Client: How does a binder hold a surface that mixes exposed strand backbone, greasy side chains and charged loops? My target is an MBL fold metallo-hydrolase from the Terrabacteria group.

Target sequence: MPVYVHVIDHPDGRVLVDTGFTEVHPAAADLDPRPFPLDEQGFDLASVDLVVNTHLHFDHCGGNHLFPGTPIHVQRRELHDARTQDGYTIPEWVDPPGVTYVEVDGELELLPGIRLLPAPGHTPGSQIVVIDDVAGPVVIAGDTAVWFGELDDPQTEGQRLIRSLEPDQVWLAHEHEPWRPTAPSTTPE

Starting minibinder: GRKKVRIRAIAAADFDYDEEEFRRKMRERRRARDRNPDPRERRRKTADNQMAERAYEEIMEERRRNGPRRAPPGVEHEIEVEIDDPRQ

Backbone model:
């Protein structure tokens, strides 16, 4: 199962959505995790102006320590739950030295045409990123949907929110390809 | 005016399980924690995991010395879109 992070190159700055993880923590060792740290792939860490965490499960925040001093945008509810709920995540990775959180409470326009929306379901404090493409929205969903079937048959508030946006594409953390809606039929069924 | 935005995916990690196997393992971990409420027993499990982490760190350090990490399988995606920025 892959873990993708997403990069948005915007005229006002580079946004990184989620951070993967960079090491095997003892609490997750039995899951056979394989980190591919961004800096070891030649990605320029210093080029990132803003970070967004869709949520704080360990496979989404475990690279946050690579970005000391860079503002990391996370929903207030998610940060609270990650710090307080037993077994929620790897606590050492939520608050490593130098990490700076910007707590978001609800919807936020991060940059022109880039919005953060609460999308509860996978976690209560999950959020999605919406890029307001003039041709139709592009959604970076994190784990609001873990696989394509959850968008074809939505079961959570966040999944229903994604479908209500009528997106052109949905980019998932754990799928190799974007989800695309079936083209509308011009003939009644 | 209209401004260009680029979006791309980068593989930052992998689990050697499919999604259903991963979810099953996560449920089993939760059930195991619920069945063992003793804080001292949880602390011992953490210590055992730390020992496993040290062994894994040695393997990963050897891999770093012997060559670059293998990229995960799949297709890297990049698209360019247009947004409307009324500030111009």
């Amino acid at each position: 199962m892959p873990v993708y992070v997403h990069v948005i190159d915007h005229p006002d700055g580079r946004v990184l959505v989620d951070t993967g993880f960079t090491e095997v923590h003892p609490a997750a060792a039995d899951l056979d995790p394989r980190p591919f740290p961004l800096d070891e792939q030649g990605f320029d860490l210093a080029s990132v102006d803003l970070v967004v965490n869709t949520h704080l499960h360990f496979d989404h925040c475990g690279g946050n320590h690579l970005f000391p001093g860079t503002p990391i945008h996370v929903q207030r509810r998610e940060l609270h739950d990650a710090r307080t709920q037993d077994g929620y995540t790897i606590p050492e990775w939520v608050d490593p030295p130098g990490v700076t959180y910007v707590e978001v409470d609800g919807e936020l326009e991060l940059l022109p045409g880039i919005r953060l929306l609460p999308a509860p379901g996978h976690t209560p404090g999950s959020q999605i990123v919406v890029i307001d493409d003039v041709a139709g929205p592009v959604v970076i969903a994190g784990d609001t949907a873990v696989w394509f079937g959850e968008l074809d048959d939505p079961q959570t508030e966040g999944q229903r929110l994604i479908r209500s946006l009528e997106p052109d594409q949905v980019w998932l953390a754990h799928e190799h390809e974007p989800w695309r809606p079936t083209a509308p039929s011009t003939t009644p069924e | 005016g209209r401004k260009k935005v680029r979006i791309r995916a980068i593989a930052a990690a992998d689990f050697d399980y499919d999604e259903e196997e991963f979810r099953r393992k996560m449920r089993e971990r939760r059930r195991a924690r619920d069945r063992n409420p003793d804080p001292r027993e949880r602390r011992r499990k953490t210590a055992d995991n730390q020992m496993a982490e040290r062994a894994y760190e040695e393997i990963m350090e050897e891999r770093r010395r012997n060559g670059p990490r293998r990229a995960p399988p799949g297709v890297e995606h990049e698209i360019e879109v247009e947004i409307d920025d009324p500030r111009q």

Consultant: It has to match each kind of chemistry. Here the binder's first strand pairs with the target's N-terminal strand, while its second strand and helices touch the surroundings. All the structures and binding outcomes we discuss are computed, not measured.

Client: What does D16A+R70K do?

Consultant: Both are binder loop positions: D16 rests against target R34, and R70 has no lasting partner. The pair is predicted to be advantageous and becomes the template. A16 still touches R34 and adds a backbone hydrogen bond with target D32, while K70 sits near R34's like charge. The backbone bond may explain the gain, but neither change is tested alone.

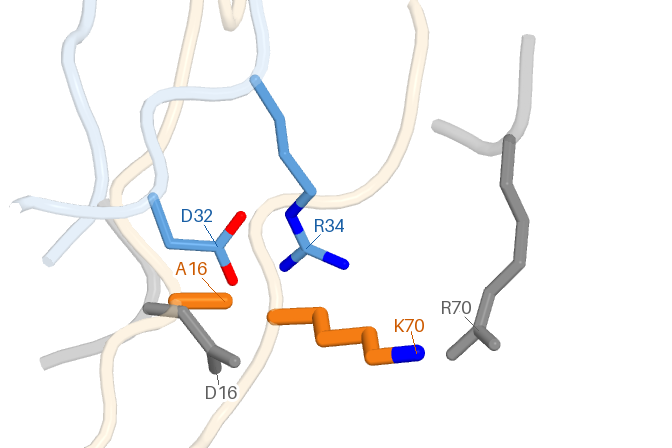
D16A+R70K beside target D32 and R34, with old side chains gray, new ones orange and target residues blue. In every panel, a dashed line is a polar contact in that particular model; some don't hold up in repeat predictions, and the text doesn't count them.

Client: And K25R+R63Q+G74L?

Consultant: K25, in the first helix, lies against target D30; R63, in the second, grazes target M1; and the backbone of loop residue G74 hydrogen-bonds to target Q41. The modelled interaction gets weaker, so the template stays. R25 bonds to D30's backbone, Q63 has no steady contact, and L74 trades the Q41 bond for target P2. Losing glycine's flexibility could contribute.

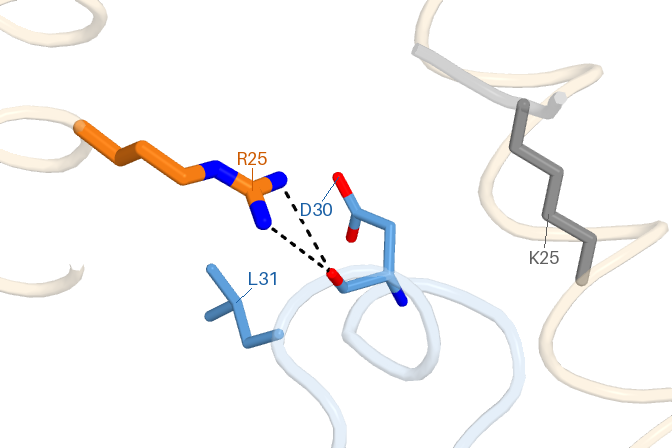
K25R near target D30 and L31, with the old binder overlaid on the new pose.

Client: What about R65H?

Consultant: R65, in the second helix, leans on target W147 and forms a salt bridge with target E175. With histidine the modelled interaction gets stronger, and the change is kept. H65 retains W147 without the bridge, and binder E58 gains contacts with target V146 and H174. A compact ring may suit the tryptophan better than a long charged chain.

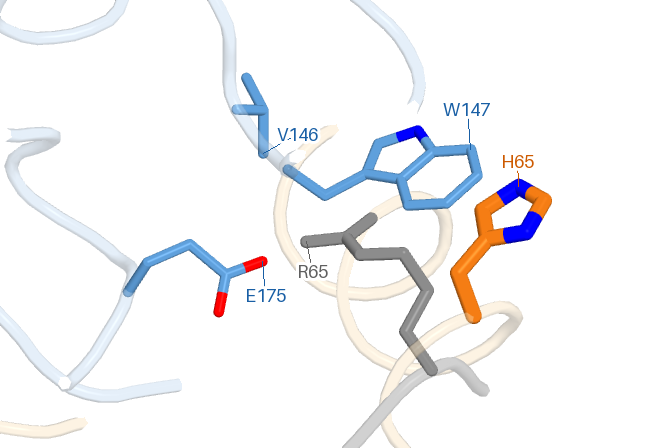
R65H with target V146, W147 and E175.

Client: What happens on reversing a charge with D14K?

Consultant: D14, on the first strand, holds target R34 through both backbone pairing and a salt bridge, and touches target F36. The reversal is predicted to be tolerated, though it isn't kept. Lysine puts like charges together but preserves the backbone bond and F36 contact, which suggests these matter more than the bridge.

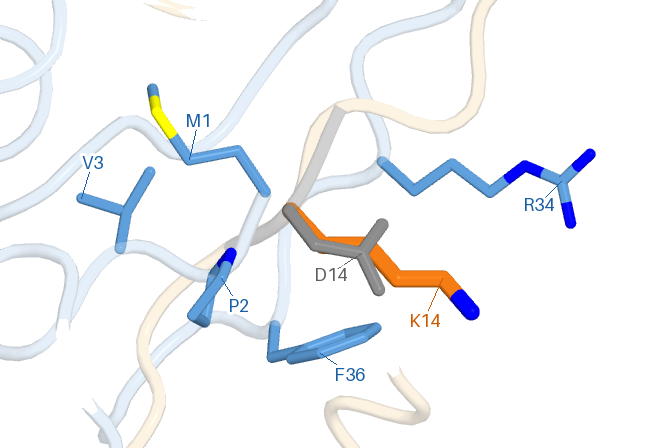
D14K with target R34, F36 and their neighbors.

Client: How does V81L fare?

Consultant: V81, on the second strand, touches target D133. The modelled interaction is essentially unchanged, and valine stays. Leucine also reaches target I131 and V138, but this extra hydrophobic contact brings no evident benefit.

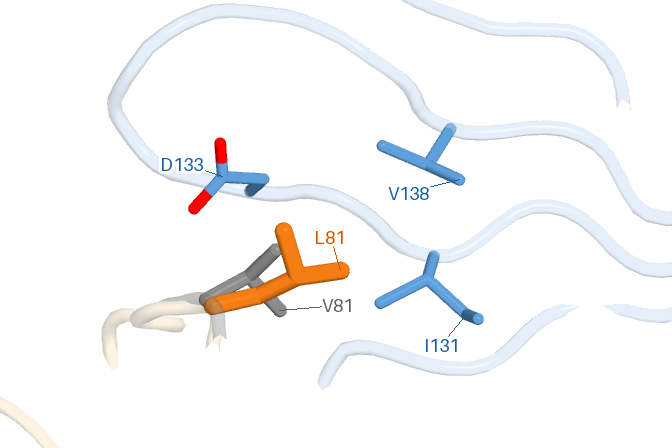
V81L with target I131, D133 and V138.

Client: And I10Y+V81I?

Consultant: I10 pairs its backbone with target V5 and nestles among target V7, L38 and F43; V81 again meets D133. This mutant is predicted to be tolerated, leaving the template as it is. Tyrosine keeps the same partners, and I81 reaches what leucine does. Both sites seem to accept extra bulk without rewarding it.

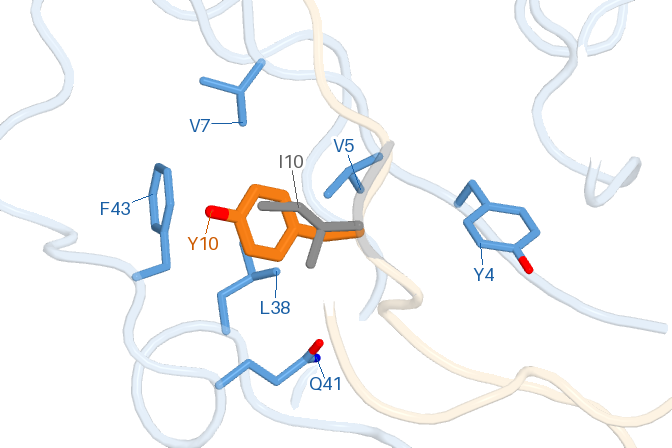
I10Y among target V5, V7, L38 and F43.

Client: What of D48E+Q50R, in the second helix?

Consultant: D48 contacts target A27, and Q50 brushes target D86 and G87. The prediction is neutral, so neither change is adopted. E48 still meets A27, while R50 only skims D86, apparently without forming a useful charge pair.

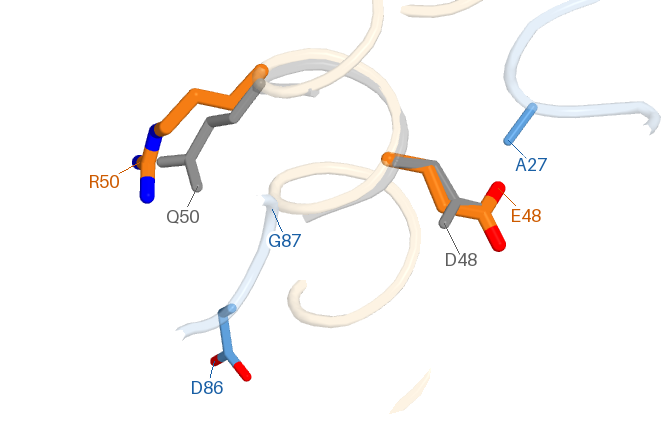
D48E+Q50R with target A27, D86 and G87.

Client: How about M26W+R29V, in the first helix?

Consultant: M26 has no stable contact in the template, whereas R29 forms a salt bridge with target D30 and a hydrogen bond to target A27's backbone. The pair is predicted to be damaging and is dropped. W26 hardly reaches D30, and V29 touches it but can make neither polar bond. That loss is a plausible cause, although tryptophan may share the blame.

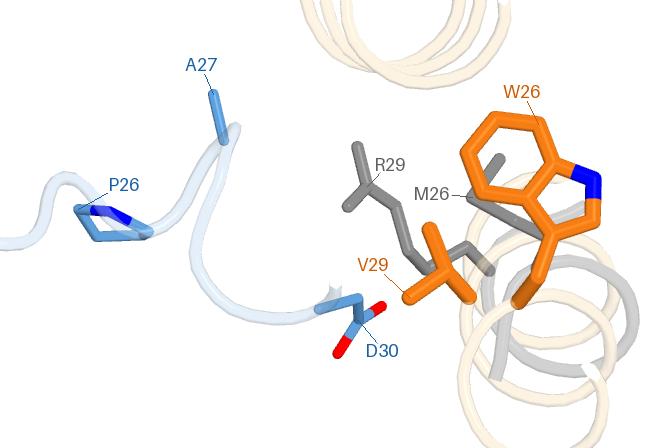
M26W+R29V with target P26, A27 and D30.

Client: What does H65M do?

Consultant: H65 sits against target W147. The modelled interaction weakens with methionine, so histidine remains. M65 finds no persistent partner, which suggests that hydrophobicity alone is insufficient and that a ring fits here better than either flexible chain.

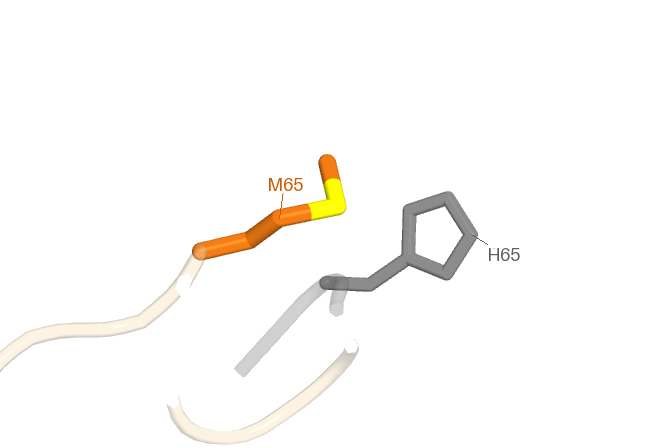
H65M, with the old binder overlaid on the new pose.

Client: And F15W+M51Y?

Consultant: F15, ending the first strand, fills a pocket lined by target M1, V3, F21, L31, P33, F58 and D59. M51, in the second helix, meets target A27, A28, F58, G87, T89 and I90. This mutant is predicted to be severely damaging and is set aside. W15 loses V3 and L31, and Y51 loses A28. The bulkier rings probably fit these neighboring sites poorly, though their effects cannot be separated.

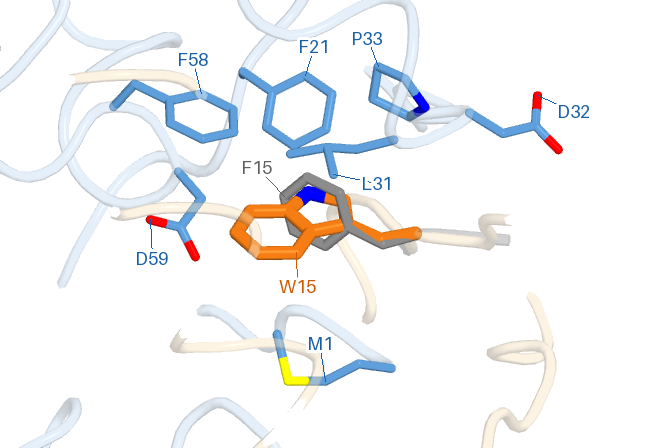
F15W with target M1, F21, L31, P33, F58 and D59.

Client: What about A9Y+D48E?

Consultant: A9, on the first strand, touches target Y4 and W171, and D48 touches target A27. The modelled interaction holds about level, and the template stands. Y9 adds target H6 and H176, including a hydrogen bond to the latter's backbone, while E48 keeps A27. Losses elsewhere, including binder Y17's backbone bond, might offset those additions.

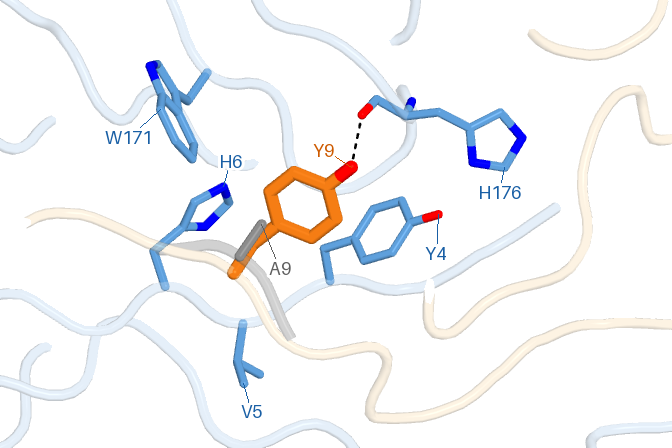
A9Y with target Y4, H6, W171 and H176.

Client: How does Y17P behave?

Consultant: Y17, in the loop after the first strand, lies against target L31 and shares a backbone hydrogen bond with it. Proline is predicted to be advantageous and joins the template. It keeps the packing without the bond, while binder R29, R44 and A55 gain packing against target A27, P91 and L31, respectively. A stiffer loop may seat the helices better.

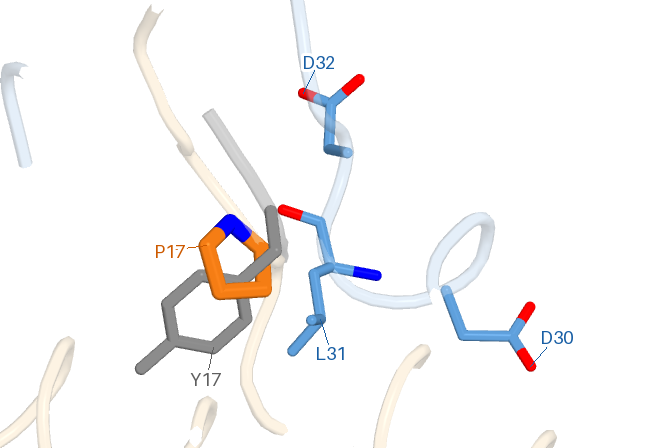
Y17P beside target D30, L31 and D32.

Client: And R8K+R44Q?

Consultant: R8, on the first strand, pairs with target V7 and forms a salt bridge with target D9, close to the target's positive R14. R44, in the second helix, touches target P91 and bridges to target E92. The changes are predicted to be tolerated but aren't carried forward. K8 keeps the backbone pairing, Q44 loses contact, and both salt bridges disappear, so they seem dispensable.

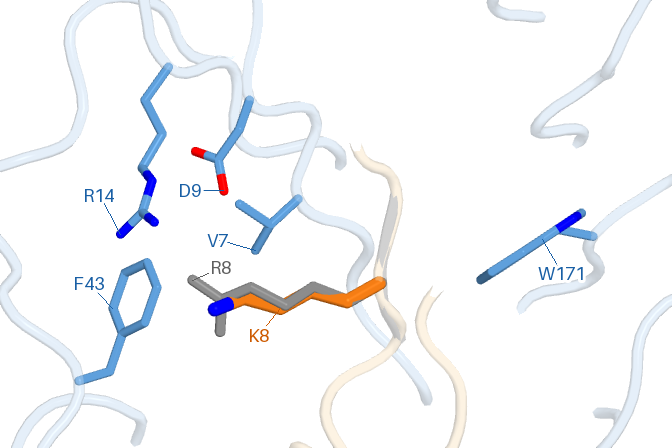
R8K with target V7, D9 and R14.

Client: What comes of Y56F+E61W+P72E?

Consultant: In the second helix, Y56 touches target L31, and E61 lies near the like charge of target E150. Loop residue P72 has no regular partner. Here the modelled interaction gets stronger, making this mutant the template. F56 keeps L31, E72 grazes target F36, and W61 lies on target V146 and W147 while hydrogen-bonding to E150. Replacing repulsion with aromatic packing is an appealing explanation, but no mutant isolates it.

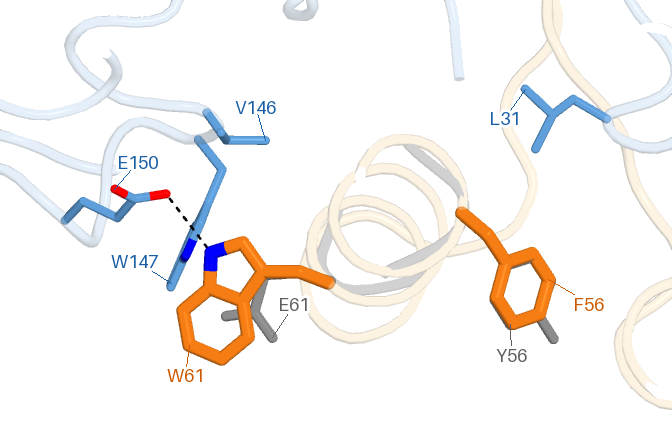
Y56F+E61W with target L31, V146, W147 and E150.

Client: What about A12K+I59R+R69H?

Consultant: A12, on the first strand, pairs with the backbones of target V3 and F36 and touches target V5. I59, in the second helix, covers target M1 and L31. Loop residue R69 forms a salt bridge with target E175 and bonds to target H176. The modelled interaction becomes much weaker, and the mutant is discarded. K12 keeps its pairing but extends toward target T19, G20, F21 and L38. R59 leaves its hydrophobic partners, and H69 loses the bridge. Placing charges in tight, largely nonpolar surroundings is probably costly, though any of the changes could contribute.

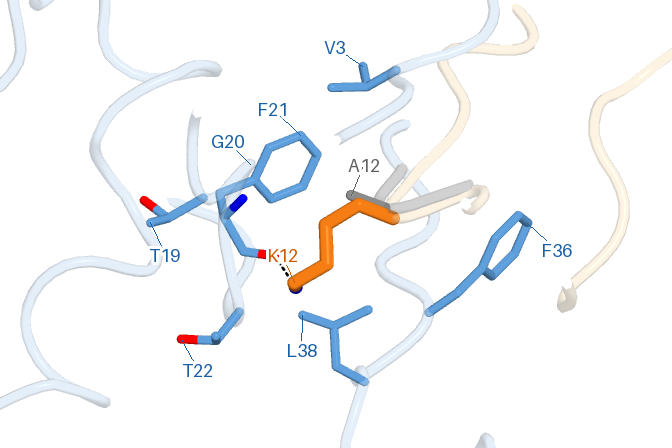
A12K among target V3, T19, G20, F21, F36 and L38.

Client: Which design ranks highest overall?

Consultant: The one carrying D16A+Y17P+Y56F+E61W+R65H+R70K+P72E. Its predicted interaction is far stronger than the starting design's, and its interface is modelled with confidence.

Final sequence: GRKKVRIRAIAAADFAPDEEEFRRKMRERRRARDRNPDPRERRRKTADNQMAERAFEEIMWERRHNGPRKAEPGVEHEIEVEIDDPRQ

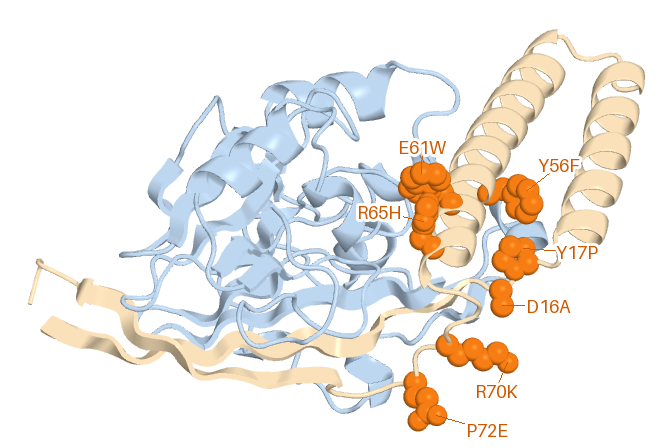
The whole final complex, with the target pale blue, the binder pale orange and side chains that differ from the start as orange spheres.

Client: So what does this target want from a binder?

Consultant: The predictions favor a strand, binder positions 6 to 15, paired with the target's backbone, with small A12 and with F15 in the pocket around target F21 and F58. After it, they favor a loop with A16 and rigid P17, then R29 facing target D30. Along the second helix, they favor nonpolar M51 against target F58, F56 and I59 against target L31, and the rings of W61 and H65 beside target W147. Of these, only P17 and H65 rest on single changes.

Extra bulk at binder positions 9, 10 and 81 brings no predicted gain, and the salt bridges from 8, 14 and 44 look optional. The predictions argue against methionine at 65 and, from combined changes, against enlarging 15 and 51, putting positive charges at 12 and 59, or giving up the polar bonds of R29, R69 and G74.